Target, a TrbG/VirB9 family P-type conjugative transfer protein from Pseudomonadota: LIIGYRIGARGRHAPAWTPERVFDDGSKTYIQFAPDLGTTEAPPLFVIGENKQAELVNYRVQGRYYVIDRLISVAELRLGSKKQEVVRIERQRDGRS

Starting nanobody (VHH), the binder: EVQLQASGGGLVQAGGSLRLSCAASGRTSSIEIMAWFRQAPGKEREFVTAIDWSTGITSYTDSVKGRFTISRDNAKNTVYLEMNSLKPEDTAVYYCATFTNARGILYTDESTYDYWGQGTQVTVSS

The predicted pose of the binder on its target:
């Protein structure tokens, strides 16, 4: 269940590596992947700024989680160079749910 | 292994421009991120900018945004740093660096980087 975050694939099908859940504790953001993802390439994470430009973001891999030391409004996981698979992650606006 | 060769440094007056190059050789197919760091006299080495090798996505430290541009030529395994509107505080030895392991990306932390160039001196006179 996704509370406070929307996770959506840009293509016709969600990639096999699509996160199960994204959440935060008010300081750090956690992206949780399926436990059986050990044989797939880890998708790089990028943040999307207000100008719609992607930027690098620092994160750590801890088991099946990416851990980011900040809150993120919009992020994307992008895997591949030619036929890039993209999953978009958006933090939902407080007080509207 | 990856070997990095940085070049293009020099002496320039404030407001001037320089273009640095960093050529990579060896196992270049493993490169994940190429970055520039700099070390001013008496200071710790600090992150300047980075580019993701496969996507071209970049990041810049705040003090250089709008003045510096990182770019890549994957066919030549080379990154460039175009530095404009240079200030005396940009004076430093500039190092290019890369890492090839995909476990977590703390791209602003120098300890993440496995391979380093020798550095090239940039001096900006007032």
């Amino acid at each position: 269940l996704i509370i406070g975050y929307r996770i959506g694939a840009r293509g016709r099908h969600a990639p096999a590596w699509t996160p199960e859940r994204v959440f935060d504790d008010g300081s750090k953001t956690y992206i949780q992947f399926a436990p059986d993802l050990g044989t797939t390439e880890a998708p790089p994470l990028f943040v999307i700024g207000e100008n719609k430009q992607a930027e690098l973001v620092n994160y750590r891999v801890q088991g099946r989680y990416y851990v980011i030391d900040r809150l993120i409004s919009v992020a994307e996981l992008r895997l591949g160079s030619k036929k890039q698979e993209v999953v978009r992650i958006e933090r939902q606006r407080d007080g509207r749910s | 292994e990856v070997q990095l060769q940085a070049s293009g440094g020099g002496l320039v007056q404030a407001g001037g421009s320089l273009r640095l190059s960093c050529a990579a050789s060896g196992r270049t197919s493993s490169i994940e991120i190429m970055a520039w760091f700099r070390q001013a006299p008496g200071k710790e080495r600090e992150f300047v900018t980075a580019i993701d090798w496969s996507t071209g996505i970049t990041s810049y430290t705040d003090s250089v945004k709008g003045r510096f541009t990182i770019s890549r030529d994957n066919a030549k395994n080379t990154v460039y740093l175009e530095m404009n509107s240079l200030k005396p505080e940009d004076t430093a030895v500039y190092y290019c660096a890369t890492f090839t392991n995909a476990r977590g990306i703390l791209y602003t932390d120098e300890s993440t980087y496995d391979y380093w160039g020798q550095g090239t001196q940039v001096t900006v006179s007032s």

The site centers on a target loop running from Leu56 to Tyr59. Around it lie the strand residues Phe46, Ala54, Glu55, Arg60 and Val61, with Leu37 and Thr40 nearby. The binder approaches mainly through its CDR2 and CDR3 loops. Numbering is sequential along each chain and follows no antibody scheme.

Nothing here is measured in the lab: the structures are predictions, and each outcome is computed from them. Every mutant is compared with the template, the best design so far, which is initially the starting nanobody.

## Mutant 1: Tyr107→Ser

Binder Tyr107, in CDR3, lies against target Leu56, Val57 and Asn58. Its side chain hydrogen-bonds to the backbone of Leu56, and its own backbone hydrogen-bonds to Asn58. Replacing it with serine is predicted to be severely damaging. The mutant has no reliable docked structure, probably because serine is too small to cover the surface left by the ring.

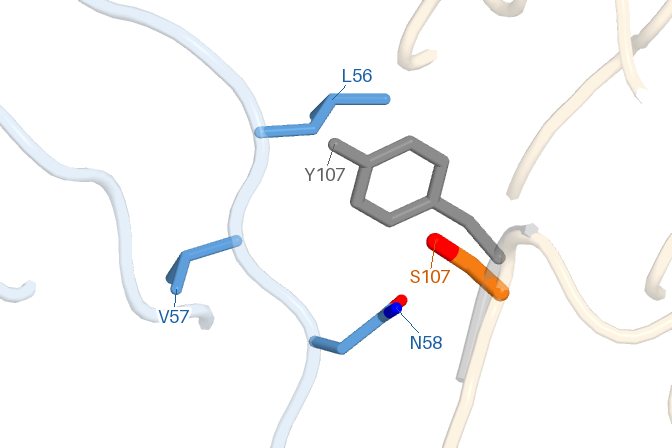
Tyr107→Ser overlaid on the template's pose beside target Leu56, Val57 and Asn58, with the old side chain gray, the new one orange and target residues blue. Here and below, any dashes link polar atoms that lie close in one sampled model; some don't hold up in repeat predictions, and the text doesn't count them.

## Mutant 2: Ser59→Glu

In CDR2, binder Ser59 rests on target Leu56. The glutamate mutant scores below the template, and its placement on the target is uncertain. A longer, charged side chain may be a poor neighbor for leucine, since a carboxylate is costly to shield from water.

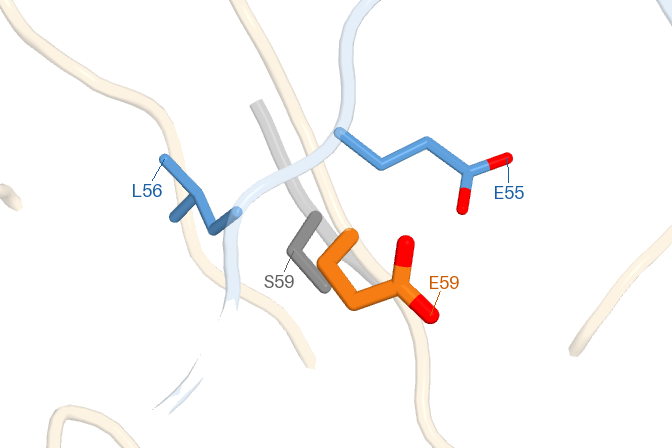
Ser59→Glu near target Glu55 and Leu56.

## Mutant 3: Tyr107→Thr

Threonine now replaces the binder tyrosine that spans target Leu56, Val57 and Asn58. This change is computed to be strongly unfavorable, and no dependable complex emerges. Threonine's extra methyl group apparently does little to make up for the ring, and, as with serine, having a hydroxyl is not enough.

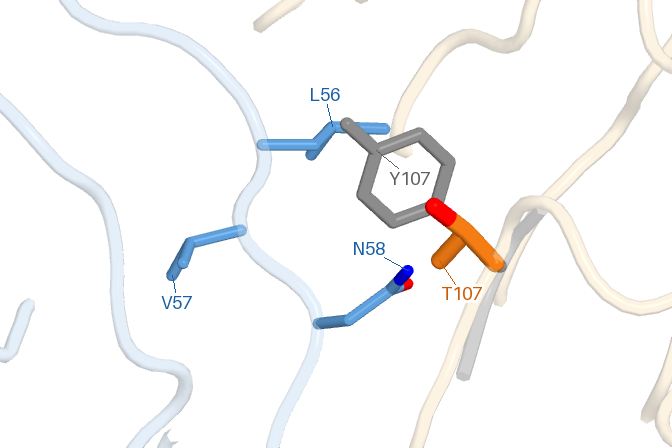
Tyr107→Thr superimposed on the template's pose, with target Leu56, Val57 and Asn58.

## Mutant 4: Tyr107→Phe

This change removes only the hydroxyl of binder Tyr107, the group that bonds to the backbone of target Leu56. It is predicted to be advantageous, and the mutant becomes the template.

Phe107 still packs against target Leu56, Val57 and Asn58 and keeps its backbone hydrogen bond to Asn58. The ring therefore seems to matter more than the lost bond. A partly buried hydroxyl must give up its water, and here the bond it makes may not repay that cost.

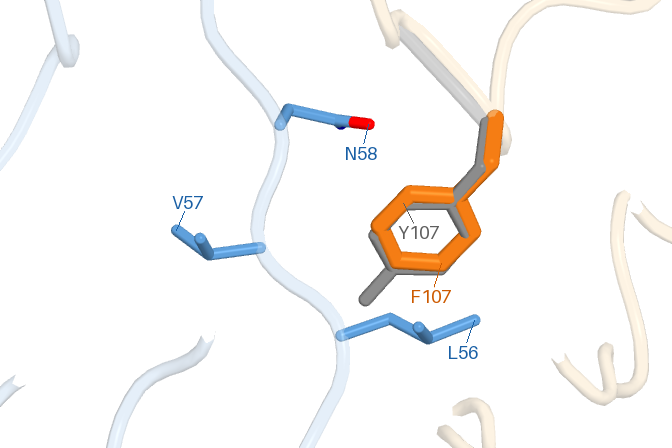
Tyr107→Phe against target Leu56, Val57 and Asn58.

## Mutant 5: Ile51→Trp and Phe107→Leu

Binder Ile51, in CDR2, only grazes target Leu56, while Phe107 covers the stretch from Leu56 to Asn58. The double mutant scores far below the template and cannot be placed with confidence. Tryptophan could crowd CDR2, and leucine lacks the broad face of a ring, but the two effects cannot be separated.

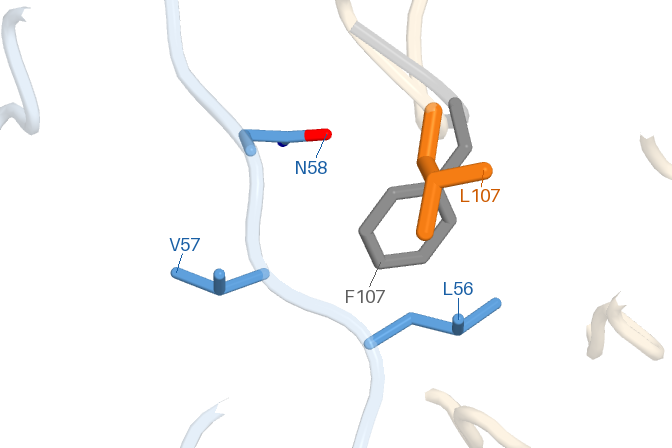
Phe107→Leu laid over the template's pose at target Leu56, Val57 and Asn58.

## Mutant 6: Leu106→Gln

Binder Leu106, in CDR3, packs against target Asn58, Tyr59 and Arg60. Glutamine is predicted to be tolerated, with no clear gain, so the template keeps leucine. Gln106 stays against Arg60 and adds a hydrogen bond to the backbone of Tyr59. That polar contact plausibly offsets the reduced packing.

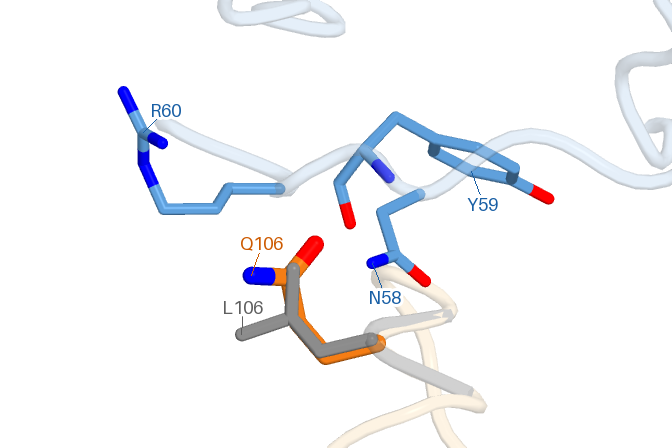
Leu106→Gln with target Asn58, Tyr59 and Arg60.

## Mutant 7: Leu106→Ile and Phe107→Ile

Together, these neighboring binder residues cover the target from Leu56 to Arg60. Making both isoleucine is computed to be highly unfavorable and leaves the docking unresolved. Hydrophobic character alone evidently does not suffice. Branching next to the backbone may distort CDR3, or the missing ring may account for the whole loss.

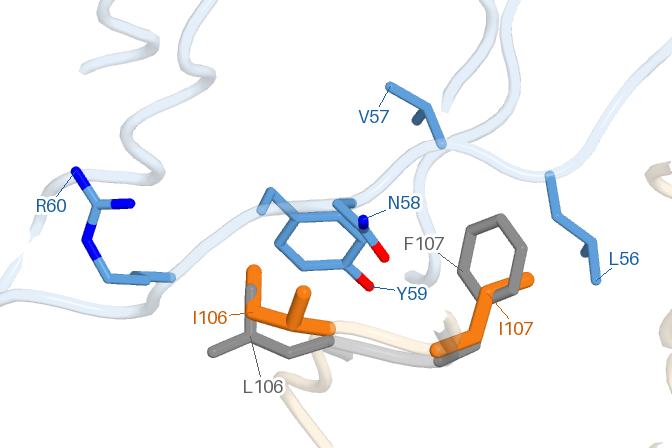
Phe107→Ile and Leu106→Ile placed on the template's pose, along target Leu56, Val57, Asn58, Tyr59 and Arg60.

## Mutant 8: Ile57→Ser

Binder Ile57, in CDR2, sits against target Phe46, Ala54, Glu55 and Leu56. With serine there, the design scores far below the template and has no trustworthy pose. This patch is largely nonpolar, and a small polar residue probably leaves it uncovered.

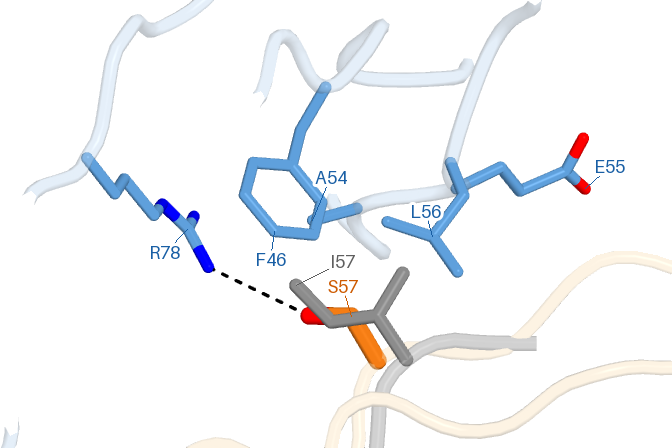
Ile57→Ser near target Phe46, Ala54, Glu55, Leu56 and Arg78.

## Mutant 9: Ile57→Leu and Phe107→Leu

Leucine replaces both binder Ile57, on the patch around target Phe46, and binder Phe107, on the loop from Leu56 to Asn58. The pair is predicted to be very damaging, and the complex is not reliably modelled. Phe107→Leu is shared with mutant 5, which makes it a suspect, while the effect of leucine at binder position 57 remains unknown.

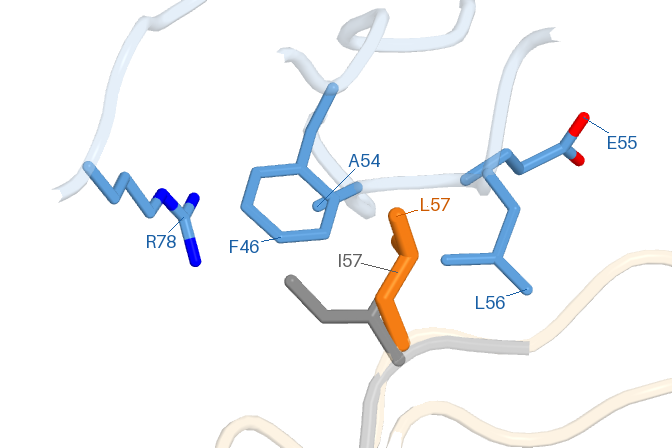
Ile57→Leu overlaid on the template's pose, with target Phe46, Ala54, Glu55, Leu56 and Arg78.

## Mutant 10: Glu32→Lys and Ile105→Asn

Binder Glu32, in CDR1, has no persistent contact with the target. Binder Ile105, in CDR3, packs on target Tyr59, and their backbones share a hydrogen bond. This mutant scores above the template and replaces it, so both changes carry forward.

Lys32 also stays clear of the target, and Asn105 keeps both interactions with Tyr59. The contacts therefore do not explain the gain. The charge reversal or a shift in CDR3's preferred shape could contribute, but neither change can be credited alone.

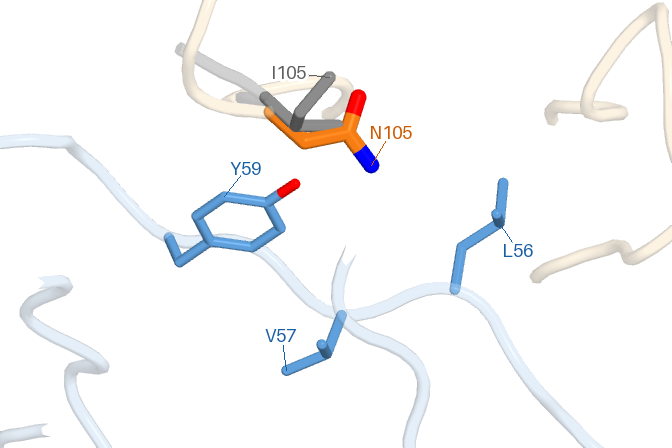
Ile105→Asn beside target Leu56, Val57 and Tyr59.

## Mutant 11: Asn105→Arg

Binder Asn105 meets target Tyr59 through packing and a backbone hydrogen bond. Arginine is computed to be neutral, and asparagine stays. Arg105 preserves both interactions, while binder Asp52 picks up packing against target Phe46. Isoleucine, asparagine and arginine all support the same bond, which suggests that the main chain does much of the work here.

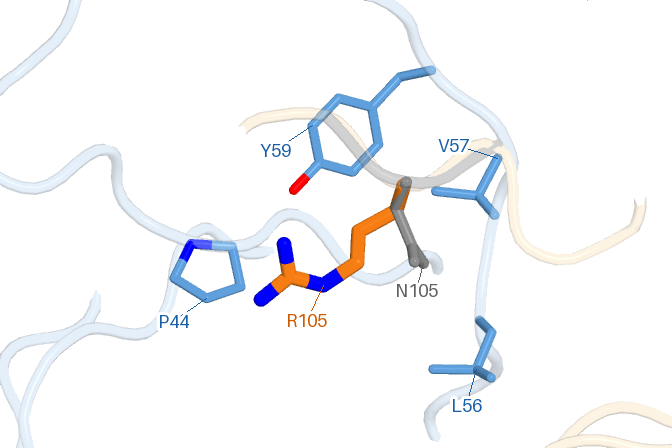
Asn105→Arg with target Pro44, Leu56, Val57 and Tyr59.

## Mutant 12: Phe107→Asn

An amide takes the place of the binder ring lying on target Leu56, Val57 and Asn58. The result falls far below the template, without a credible docked arrangement. Like serine and threonine, asparagine is probably too small and polar to cover this part of the loop.

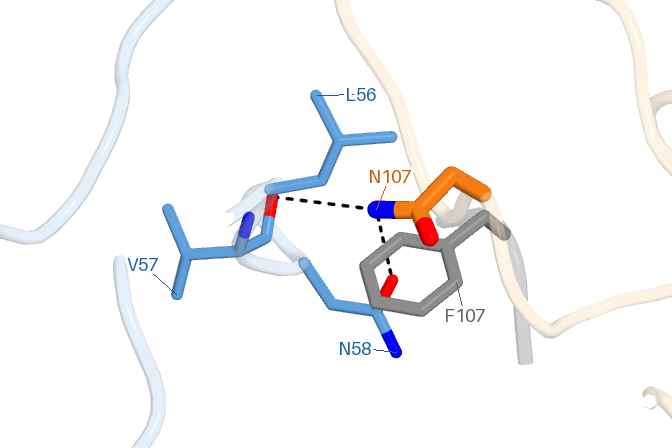
Phe107→Asn at target Leu56, Val57 and Asn58.

## Mutant 13: Ile33→Leu and Leu106→Phe

Binder Ile33, in CDR1, packs on target Leu56, and binder Leu106 contacts Asn58, Tyr59 and Arg60. The combination is predicted to be heavily damaging. Leu33 only brushes Leu56, and Phe106 reaches Asn58 and Arg60 but loses Tyr59. Both positions give up some contact, so this mutant alone cannot show which matters.

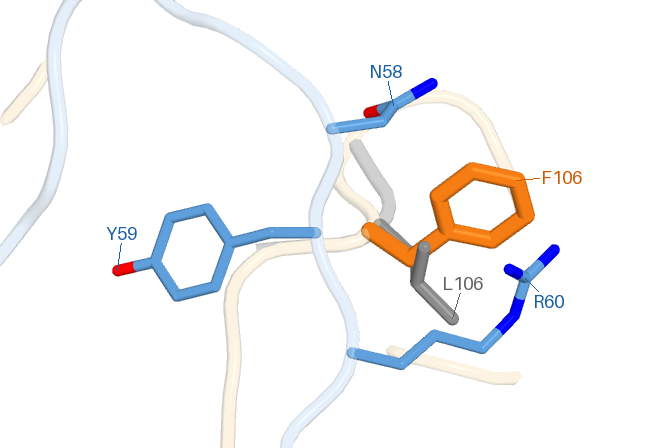
Leu106→Phe beside target Asn58, Tyr59 and Arg60.

## Mutant 14: Leu106→Ile and Phe107→Leu

Both changes fall on the CDR3 pair that lines the target from Leu56 to Arg60. The mutant is computed to be strongly unfavorable, and its position on the target is undetermined. Every mutant lacking an aromatic ring at binder position 107 has fared this badly. Ring loss is thus the simplest explanation, although leucine there is never tested alone.

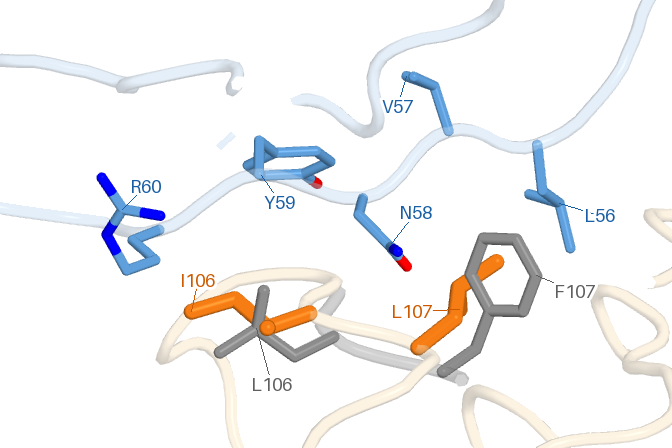
Phe107→Leu and Leu106→Ile along target Leu56, Val57, Asn58, Tyr59 and Arg60.

## Mutant 15: Arg103→Leu

Binder Arg103, in CDR3, leans on target Val61. Leucine is predicted to be tolerated but offers no advantage, and arginine is retained. Leu103 packs on the same valine, suggesting that a hydrocarbon surface serves this contact whether or not it ends in a charge.

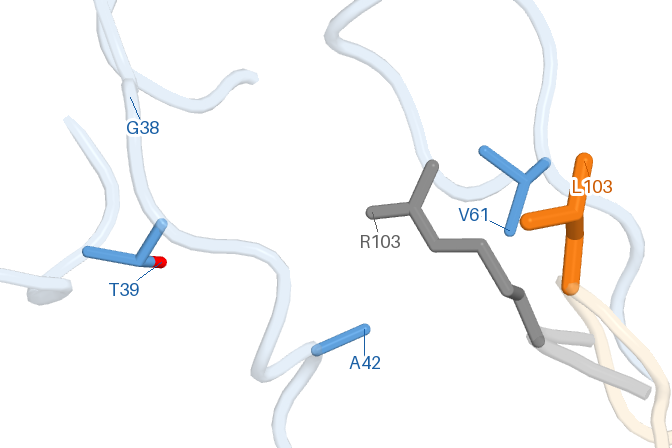
Arg103→Leu near target Gly38, Thr39, Ala42 and Val61.

## Mutant 16: Ile33→Leu and Leu106→Gln

The changes replace binder Ile33, which touches target Leu56, and binder Leu106, which lies along Asn58, Tyr59 and Arg60. This mutant scores about level with the template and is not carried forward.

Leu33 again makes only marginal contact with Leu56. Gln106 packs on Tyr59 and Arg60 and hydrogen-bonds to the Tyr59 backbone. Since mutant 13 differs only at position 106, phenylalanine is the likely cause of its large loss. A rigid ring may be unable to settle against Tyr59 as leucine and glutamine can.

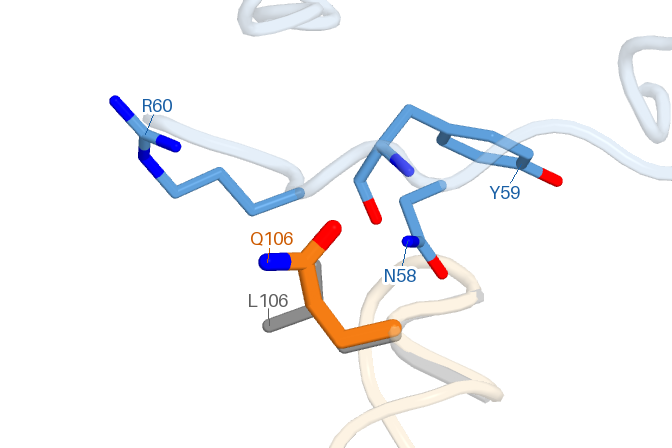
Leu106→Gln alongside target Asn58, Tyr59 and Arg60.

## Mutant 17: Gly104→Tyr

Binder Gly104, in CDR3, lightly touches target Tyr59 and Val61. Tyrosine is computed to be unfavorable, so glycine stays. The new ring finds no lasting target contact. Binder Asn105 gains a hydrogen bond to the backbone of target Val57, while binder Thr108 loses its packing on Asn58. These shifts suggest a rearranged loop, perhaps because glycine permits a backbone shape that tyrosine disfavors.

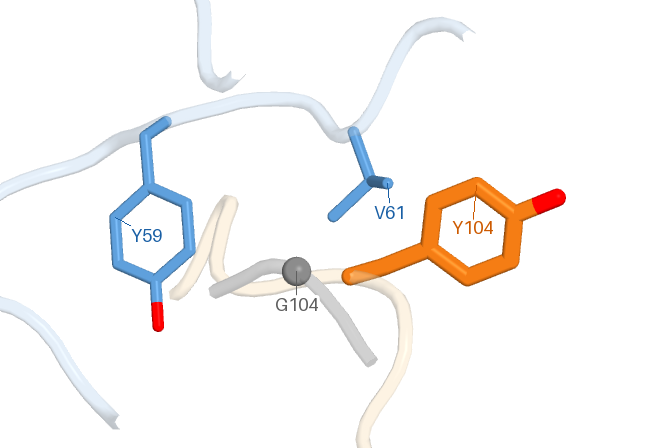
Gly104→Tyr near target Tyr59 and Val61.

## Mutant 18: Ala102→Lys

Binder Ala102 lies in CDR3 and makes no consistent contact with the target. Lysine is predicted to be advantageous, and this mutant becomes the template. Lys102 has no regular target partner either, so its contacts do not account for the gain. An effect on loop shape or overall charge is possible.

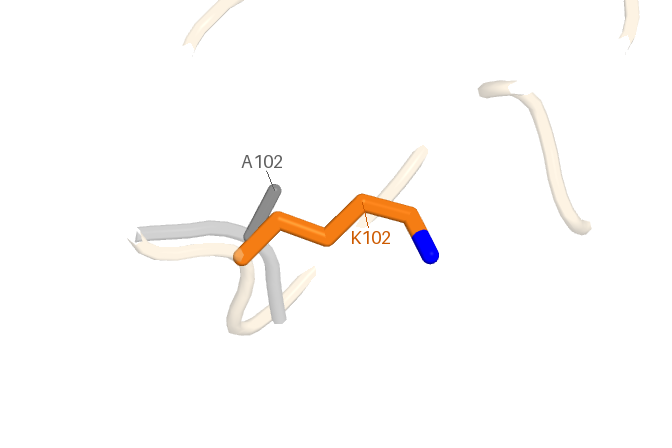
Ala102→Lys, with no target residue close enough to be drawn.

## The best design

Mutant 18 is the best overall, scoring far above the starting nanobody with a confidently predicted interface. It carries Glu32→Lys, Ala102→Lys, Ile105→Asn and Tyr107→Phe.

Final sequence: EVQLQASGGGLVQAGGSLRLSCAASGRTSSIKIMAWFRQAPGKEREFVTAIDWSTGITSYTDSVKGRFTISRDNAKNTVYLEMNSLKPEDTAVYYCATFTNKRGNLFTDESTYDYWGQGTQVTVSS

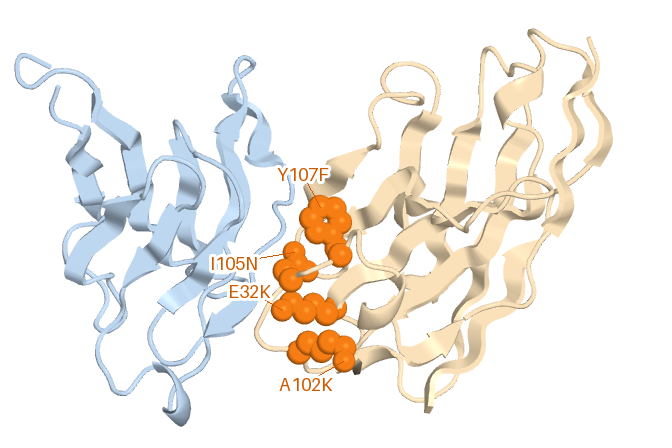
The whole final complex, with the target pale blue, the binder pale orange and the side chains that differ from the start as orange spheres.

## What this target wants

The predictions favor a binder that grips the target loop from Leu56 to Tyr59 with both nonpolar packing and backbone hydrogen bonds. In the final model, binder Thr58 pairs backbones with target Leu56, and binder Asn105 does the same with target Tyr59. Binder Phe107 and Thr108 hydrogen-bond to target Asn58.

The clearest side-chain preference is an aromatic ring at binder position 107, with phenylalanine ahead of tyrosine. Binder position 57 appears to need nonpolar bulk, such as isoleucine, against target Phe46, Ala54, Glu55 and Leu56. Binder Ile33 and the small Ser59 add packing around that same leucine. Position 106 accepts leucine or glutamine, and position 104 does better with glycine than tyrosine.

Binder positions 103 and 105 allow more variety. Arg103 packs on target Val61 and, in the final model, hydrogen-bonds to the backbones of target Leu37 and Thr40, although leucine does as well in an earlier template. Lysine is favored at binder position 102 and, together with Asn105, at 32, for reasons the contacts do not reveal.

On the binder, the predictions argue against small polar residues at 107, serine at 57, glutamate at 59, and bulky rings at 104 or 106. Aliphatic replacements for Phe107 also look poor, though they are tested only alongside other changes.